Engineer: The surface this antibody Fv covers is mostly helical, with exposed arginines, a few acidic residues and a small hydrophobic patch. It belongs to the HTH rpiR-type domain of the bifunctional protein glk from Burkholderia pseudomallei.

The target sequence is: SAVFERIRQMRDALTPAERRVADLALNHPRSIINDPIVDIARKADVSQPTVIRFCRSLGCQGLSDFKLKLATGLTGT

The starting Fv is: VH: QVQLVQSGAEVKKPGASVKVSCKASGYTFTDYDIHWVRQAPGQGLEWMGYILPKYGDAKYNEKFKGKATMTSDTSASTAYMELSSLRSDDTAVYYCARNEFYQLAMAYWGQGTTVTVSS VL: DIVMTQSPSTLSASVGDRVTITCKASQSIKKWLAWYQQKPGKAPKLLISDASTLQSGVPSRFSGSGSGTEFTLTISSLQPDDFATYFCQQLHDELTTFGQGTKLEIK

Computed backbone of the complex, before any changes:
């Protein structure tokens, strides 16, 4: 879907910490969708600001917007 | 109404330890990282690291590994930073801080704790 | 480490002046820059996030601009309450770093 392809396309331009969030999203998108930011940050081994920065780098308003786009991407729409 | 209230000033001799506390209120303590920042007299700000209170995990600026130990007590909504083997150049004001939701930057700061190390 | 260099180190100005403080990064930090105001004996106060987004409750005479490596904080008409030290902070890396500060003094 569009969101997963966008993540793959930008991955090499991300900082190492942002790439860990990207990889978590690509490999375990349902974990992102269902988890609060504190758990996402822990799983990706990053700070909460890093999770927020990653979402904004994708063009999302923040984590909630990103979760919505991931969920839409999983349904194929 | 987010508040971070820090422990009072400390005067220590070289070689001692000090433990600074940061009591949080007005939000769910386990939902947010707590960052620590120091400011030596007449100097700028230096980021020391953060703790994730839900899990007790801490991540340190490499410069402060071995010097600082960050812990938390979730039942007391309190973060702690212990400085060991104090030296005169550890004299500084130490702040705890937290980001606002959807912001990277530190919107909430404790009032600071002055640690003075002198013989 | 990303080094943040502020200029000038000290700025003398009068009430009503337009002042500009510059922050330069040693590499691109995109828009991930914050500005803080600090008065003696007080904690820093967040003024601007993401280079240009004004924090709630901060007077509109404060503005920020820039991206990449060069950023500015502007005070359009200086007020007595604005005499303080100003710091920039990069939030591009998890190892976040601050500029050395700019002291704004009354002339």
């Amino acid at each position: 879907s569009a969101v997963f392809e966008r993540i793959r396309q930008m991955r090499d331009a991300l900082t190492p910490a942002e790439r860990r969030v990207a990889d978590l999203a690509l490999n375990h998108p349902r974990s992102i969708i269902n988890d609060p930011i504190v758990d996402i940050a822990r799983k990706a081994d990053v700070s909460q600001p890093t999770v927020i920065r990653f979402c904004r780098s994708l063009g999302c308003q923040g984590l909630s917007d990103f979760k919505l786009k991931l969920a839409t991407g999983l349904t194929g729409t | 109404q987010v508040q971070l209230v820090q422990s009072g000033a400390e005067v220590k001799k070289p070689g001692a330890s000090v433990k600074v506390s940061c009591k949080a209120s007005g939000y769910t303590f386990t939902d947010y990282d707590i960052h620590w920042v120091r400011q030596a007299p007449g100097q700028g700000l230096e980021w020391m690291g953060y703790i994730l209170p839900k899990y007790g995990d801490a991540k340190y600026n490499e410069k402060f590994k071995g010097k600082a130990t960050m812990t938390s007590d979730t039942s007391a909504s309190t973060a702690y930073m212990e400085l060991s083997s104090l030296r005169s150049d550890d004299t500084a004001v130490y702040y705890c801080a937290r980001n606002e939701f959807y912001q990277l930057a530190m919107a909430y700061w404790g009032q600071g704790t002055t640690v003075t190390v002198s013989s | 480490d990303i080094v943040m260099t502020q200029s000038p180190s000290t700025l003398s100005a009068s009430v009503g002046d337009r002042v500009t403080i510059t922050c330069k990064a040693s590499q691109s930090i995109k828009k991930w820059l914050a500005w803080y105001q600090q008065k003696p004996g007080k904690a820093p106060k967040l003024l601007i996030s993401d280079a240009s987004t004004l924090q709630s409750g901060v007077p509109s005479r404060f503005s920020g601009s820039g991206s990449g490596t060069e950023f500015t904080l502007t005070i359009s008409s200086l007020q007595p309450d604005d005499f303080a030290t100003y710091f920039c902070q990069q939030l591009h890396d998890e190892l976040t770093t601050f500029g050395q500060g700019t002291k704004l003094e009354i002339k």

Analyst: All structures and binding outcomes here come from computer models of the interface, with nothing measured. H: and L: mark the antibody's heavy and light chains, target residues have no prefix, and numbering is sequential along each chain. Each candidate is compared with the parent, the best design so far.

Engineer: L:D93 grazes T15 and R53. If the parent acquires L:D93→E, which way does binding move?

Analyst: Probably nowhere; the prediction is flat, so the parent stays. The glutamate only brushes R53, and a few heavy-chain contacts drop away. The extra length seems to find no partner.

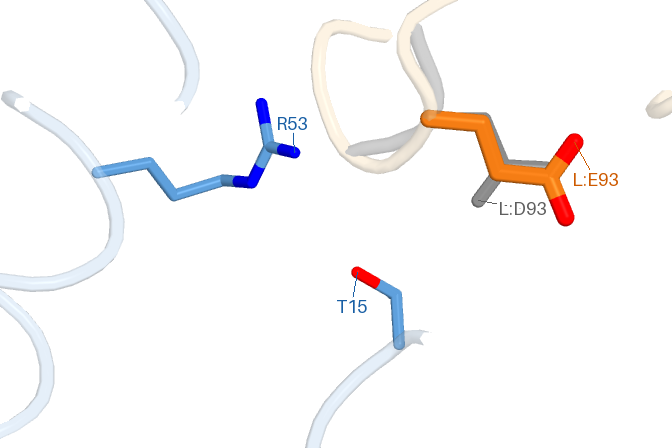
L:D93→E beside T15 and R53, with the old side chain gray, the new one orange and target residues blue. Each close-up shows one of several predicted models, with close polar atoms joined by dashes; the description keeps to bonds found in a majority of the models.

Engineer: L:K31 has no stable contact, while L:E94 rests against A17, V46, S47 and T50, hydrogen bonding to the last two. Would L:K31→N with L:E94→D mature affinity?

Analyst: No, predicted affinity erodes sharply. The complex has no reliable arrangement, so contacts cannot explain the loss, and neither edit can be singled out.

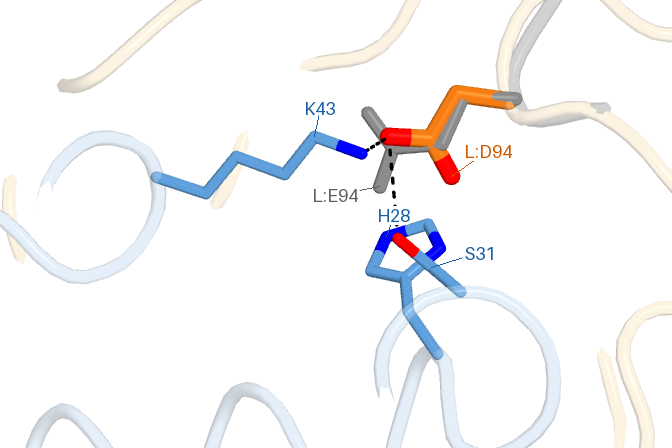
L:E94→D with H28, S31 and K43, the old binder overlaid on the new pose.

Engineer: H:K54 touches V38 and forms a salt bridge with D39, and the L:L91 backbone hydrogen bonds to R53. Would a candidate with H:K54→I and L:L91→E beat the parent?

Analyst: Probably not; it is predicted to fall far short, and its placement is uncertain. Losing the salt bridge or burying a new charge could be responsible.

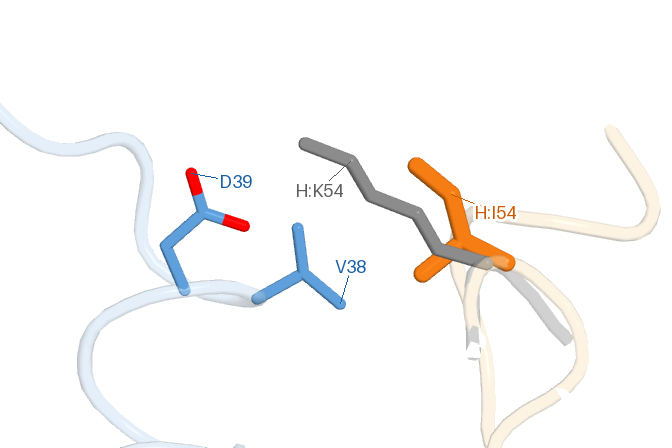
H:K54→I beside V38 and D39.

Engineer: H:T30 skims V38, H:Y32 skims Q48, and L:W32 lies against R53. Do H:T30→I, H:Y32→Q and L:W32→S together improve binding?

Analyst: No, they give a large predicted regression, with no dependable pose. Serine cannot offer arginine a broad aromatic face, which is a plausible cause, though the heavy-chain edits may contribute.

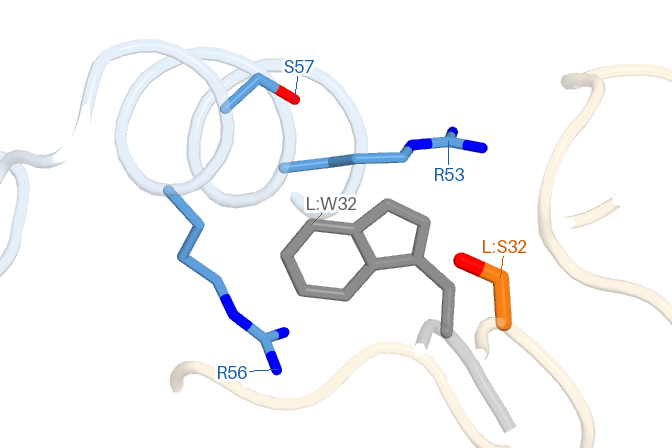
L:W32→S beside R53, R56 and S57.

Engineer: H:Q103 lightly touches I52 and R56. Where does binding go with H:Q103→L?

Analyst: Downward, the prediction says. Leucine makes the same faint contacts, while H:L104 gains packing against R56 and H:L52 loses it against R42. These shifts do not clearly explain the decline.

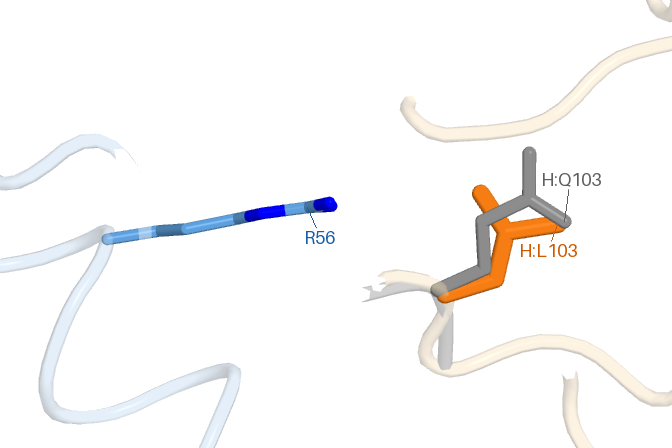
H:Q103→L beside R56.

Engineer: L:E94 hydrogen bonds to T50 and to both the backbone and side chain of S47. Is L:E94→N an affinity-maturing edit?

Analyst: No, computed affinity drops steeply, and no trustworthy pose emerges. Asparagine is neutral and shorter, so it probably cannot replace the carboxylate in that network.

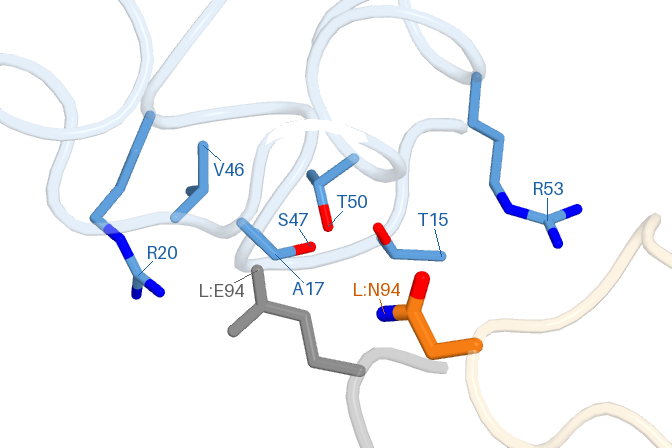
L:E94→N with nearby residues including V46, S47, T50 and R53.

Engineer: H:Y102 hydrogen bonds to R56 through its backbone, and H:Q103 grazes I52 and R56. Would H:Y102→E with H:Q103→L outperform the parent?

Analyst: Most likely, yes. Predicted binding improves, and this candidate becomes the parent. H:E102 keeps the R56 bond, packs against G62, and hydrogen bonds to S64 and the L63 backbone, while H:L103 stays peripheral. Since the leucine alone is unfavorable, the glutamate probably earns the credit. L63 and S64 begin a helix, where exposed backbone amides suit a carboxylate.

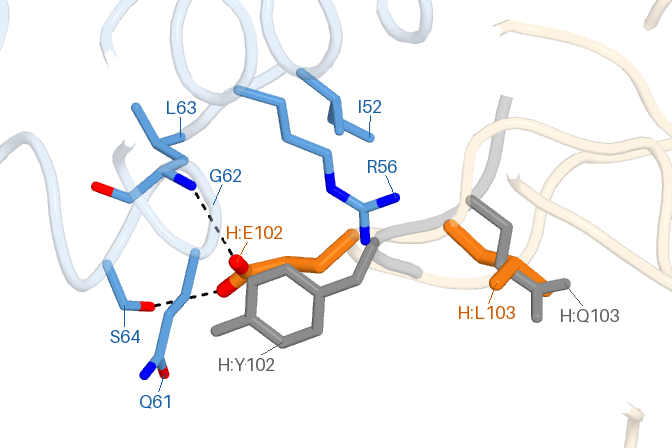
H:Y102→E and H:Q103→L beside I52, R56, G62, L63 and S64.

Engineer: H:Y55 hydrogen bonds to D39 and leans on R42, and the L:H92 backbone bonds to R53. How does binding move with H:Y55→I and L:H92→W?

Analyst: Far downward in the prediction, with the pose unresolved. Isoleucine cannot make the D39 bond and tryptophan may crowd its site, but their effects cannot be separated.

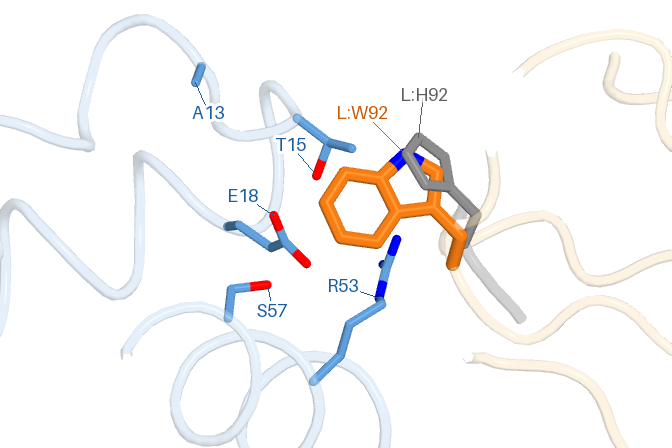
L:H92→W beside A13, T15, E18, R53 and S57.

Engineer: L:K30 brushes A13, the L:L91 backbone bonds to R53, and L:D93 brushes T15 and R53. Would L:K30→N, L:L91→N and L:D93→E mature affinity?

Analyst: No, they erode modelled affinity. L:N30 has no lasting contact, L:N91 keeps the backbone bond, and L:E93 skims R53. H:D33 gains a bond to Q48, but H:E102 loses its S64 bond and H:N99 leaves P49, so the cost may be indirect.

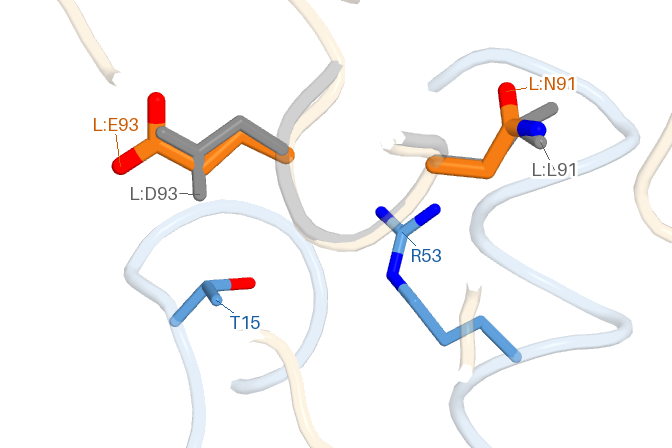
L:L91→N and L:D93→E beside T15 and R53.

Engineer: L:K31 has no regular partner, while L:L91 and L:H92 both hold R53 through their backbones. Would L:K31→D, L:L91→N and L:H92→R beat the parent?

Analyst: Yes, that is the prediction, and all three carry forward. L:R92 trades the R53 bond for a salt bridge with E18, L:N91 keeps its bond, and L:D31 stays free. H:L104 gains packing against R56, while H:N99 and L:E94 lose some of theirs. The new charge pair is a plausible cause, though no candidate isolates it.

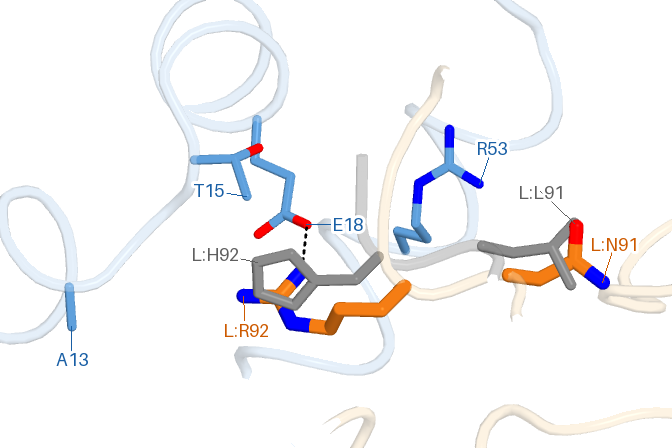
L:H92→R and L:L91→N beside A13, T15, E18 and R53.

Engineer: L:D93 still grazes T15 and R53, and L:E94 now packs and hydrogen bonds at S47. Does L:D93→S with L:E94→D represent an improvement?

Analyst: No; predicted binding is neither better nor worse, so the parent stays. L:S93 skims R53, while L:D94 bonds to S47 and T50 and forms a salt bridge with R53. Lost heavy-chain bonds to S47 and Q48 may offset that. Aspartate thus seems tolerable here, despite its poor showing alongside L:K31→N in the starting design.

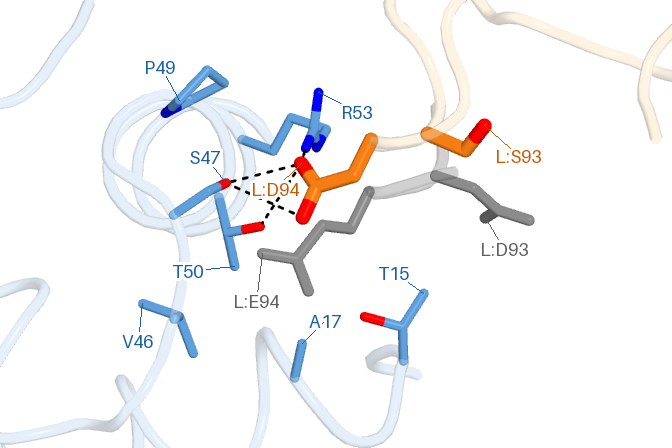
L:E94→D and L:D93→S beside T15, S47, T50 and R53.

Engineer: H:L104 nestles against P49, I52, R53 and R56, and L:W32 covers R53 and R56. With H:L104→D and L:W32→Y, which way does binding go?

Analyst: Steeply downward, according to the prediction. H:D104 forms a salt bridge with R53 but loses I52 and R56. L:Y32 touches T15, E18 and R53, bonding to E18, and heavy-chain bonds to S47 and Q48 disappear. The new polar contacts probably cannot repay the lost hydrophobic packing, though either edit could be responsible.

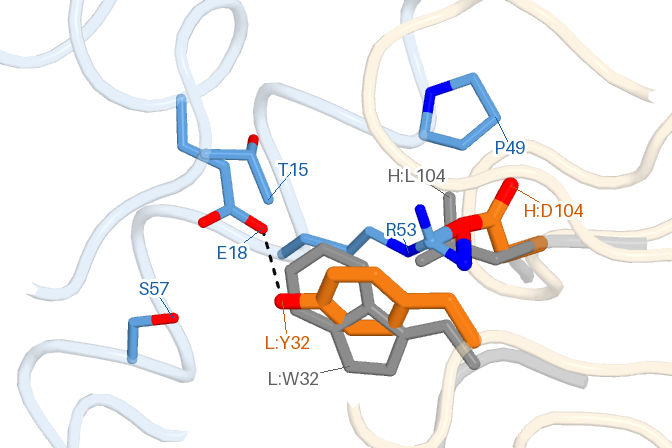
L:W32→Y and H:L104→D with T15, E18, P49 and R53, the old binder overlaid on the new pose.

Engineer: H:E102 touches I52, G62 and L63 and hydrogen bonds to R56, L63 and S64. H:L103 grazes R56, and L:K30 now bonds to S57. Would H:E102→W, H:L103→I and L:K30→S count as affinity maturation?

Analyst: No, expected affinity falls heavily. Tryptophan spreads over I52, C55, R56, Q61, G62 and L63 but makes none of the glutamate's hydrogen bonds, and the other two positions lose touch. Broader packing apparently cannot make up for the polar contacts lost across these edits.

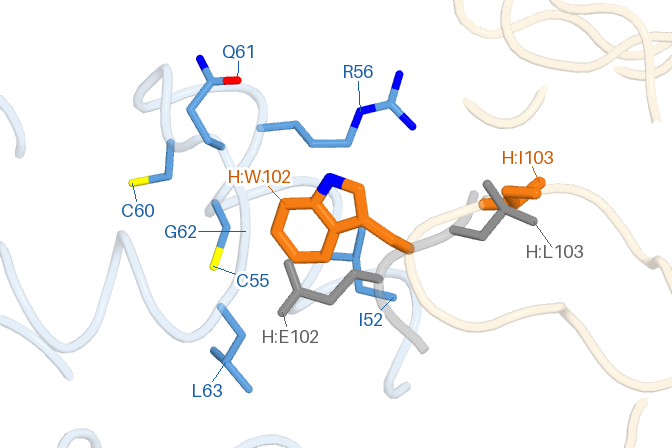
H:E102→W and H:L103→I beside I52, C55, R56, Q61, G62 and L63.

Engineer: The H:E102 side chain holds the L63 and S64 backbone. Would H:E102→F alone bind better than the parent?

Analyst: Probably not; it falls far short in the prediction. Phenylalanine retains only the backbone bond to R56, and small light-chain gains do not compensate. This single edit supports the idea that the start of that helix wants a hydrogen bond acceptor.

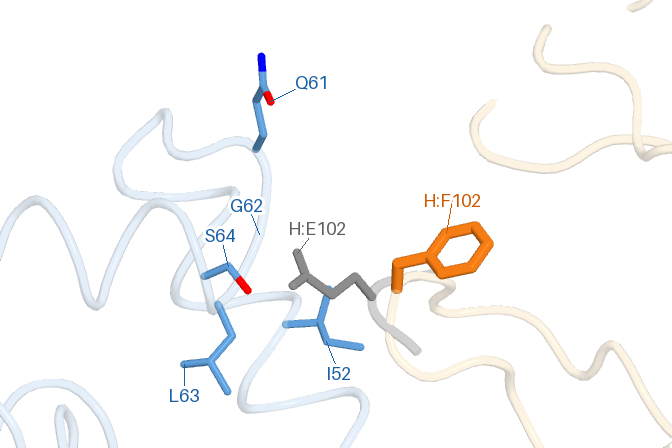
H:E102→F beside I52, Q61, G62, L63 and S64.

Engineer: H:Y55 bonds to D39 and lies against R42. Is H:Y55→Q an improvement?

Analyst: No, it is a predicted regression. Glutamine still touches R42 but loses D39. The H:D57 salt bridge to R42 also goes, and H:K54 leaves V38 and sits near the like charge of R42. The tyrosine probably organizes this charged cluster.

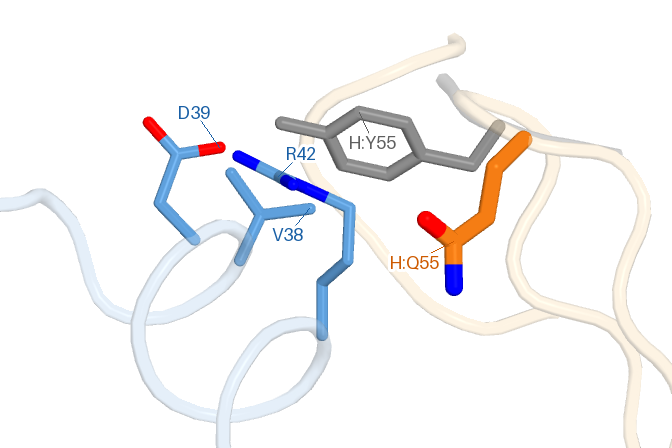
H:Y55→Q beside V38, D39 and R42.

Engineer: H:L103 makes only glancing contact with R56. If the parent takes H:L103→V, where does binding move?

Analyst: Slightly upward in the prediction, so the edit is kept. Valine has no persistent target contact. L:E94 regains its T50 bond, while H:E102 loses its bond to the S64 side chain. The contacts do not clearly explain this small gain.

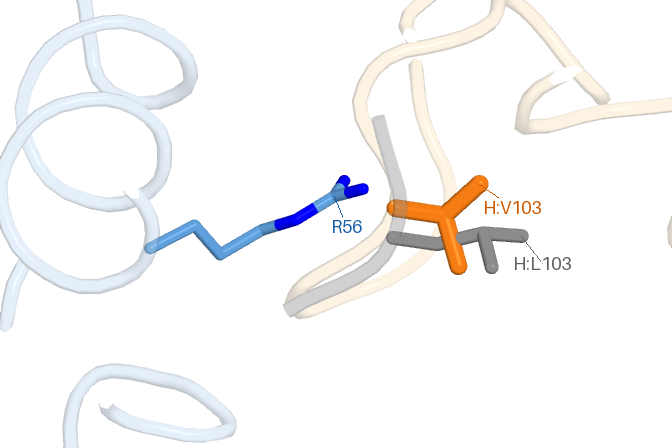
H:L103→V beside R56.

Engineer: Which design comes out best overall?

Analyst: The one carrying H:Y102→E, H:Q103→V, L:K31→D, L:L91→N and L:H92→R. Its predicted binding is far better than the starting design's, with moderate confidence in the modelled interface.

Its sequence is: VH: QVQLVQSGAEVKKPGASVKVSCKASGYTFTDYDIHWVRQAPGQGLEWMGYILPKYGDAKYNEKFKGKATMTSDTSASTAYMELSSLRSDDTAVYYCARNEFEVLAMAYWGQGTTVTVSS VL: DIVMTQSPSTLSASVGDRVTITCKASQSIKDWLAWYQQKPGKAPKLLISDASTLQSGVPSRFSGSGSGTEFTLTISSLQPDDFATYFCQQNRDELTTFGQGTKLEIK

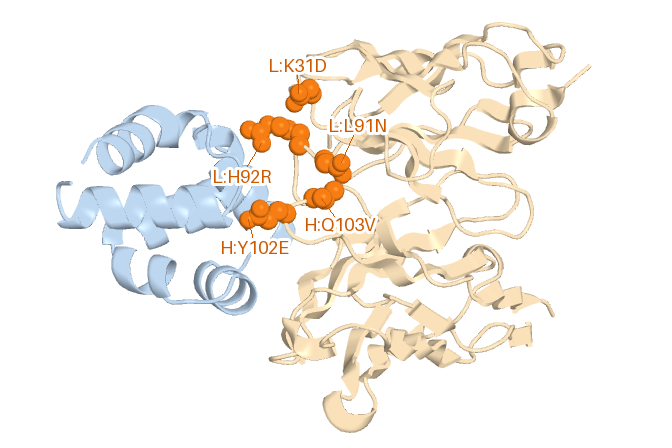
The whole final complex, with the target pale blue, the binder pale orange and side chains that differ from the start as orange spheres.

Engineer: So what does this target want from a binder?

Analyst: The predictions favor carboxylates that meet backbone amides and hydroxyls: H:E102 at the L63 and S64 backbone, and an acid at L:94 facing S47 and T50. They also favor H:Y55 at D39 and R42, flanked by salt bridges from H:K54 and H:D57.

Evidence from combined edits is less direct, but points to hydrophobic H:L104 on P49, I52 and R53, aromatic L:W32 across R53 and R56, and positive L:R92 opposite E18. Valine is slightly preferred to leucine at the peripheral H:103. The modelled interface also pairs H:D33 with Q48, H:Y50 with V46 and S47, H:K59 with D45 and L:D50 with R56, though no edit tests these.

The predictions argue against aromatics at H:102, neutral asparagine at L:94 and giving up the tyrosine at H:55. More tentatively, they disfavor putting a charge at H:104 or shrinking L:W32.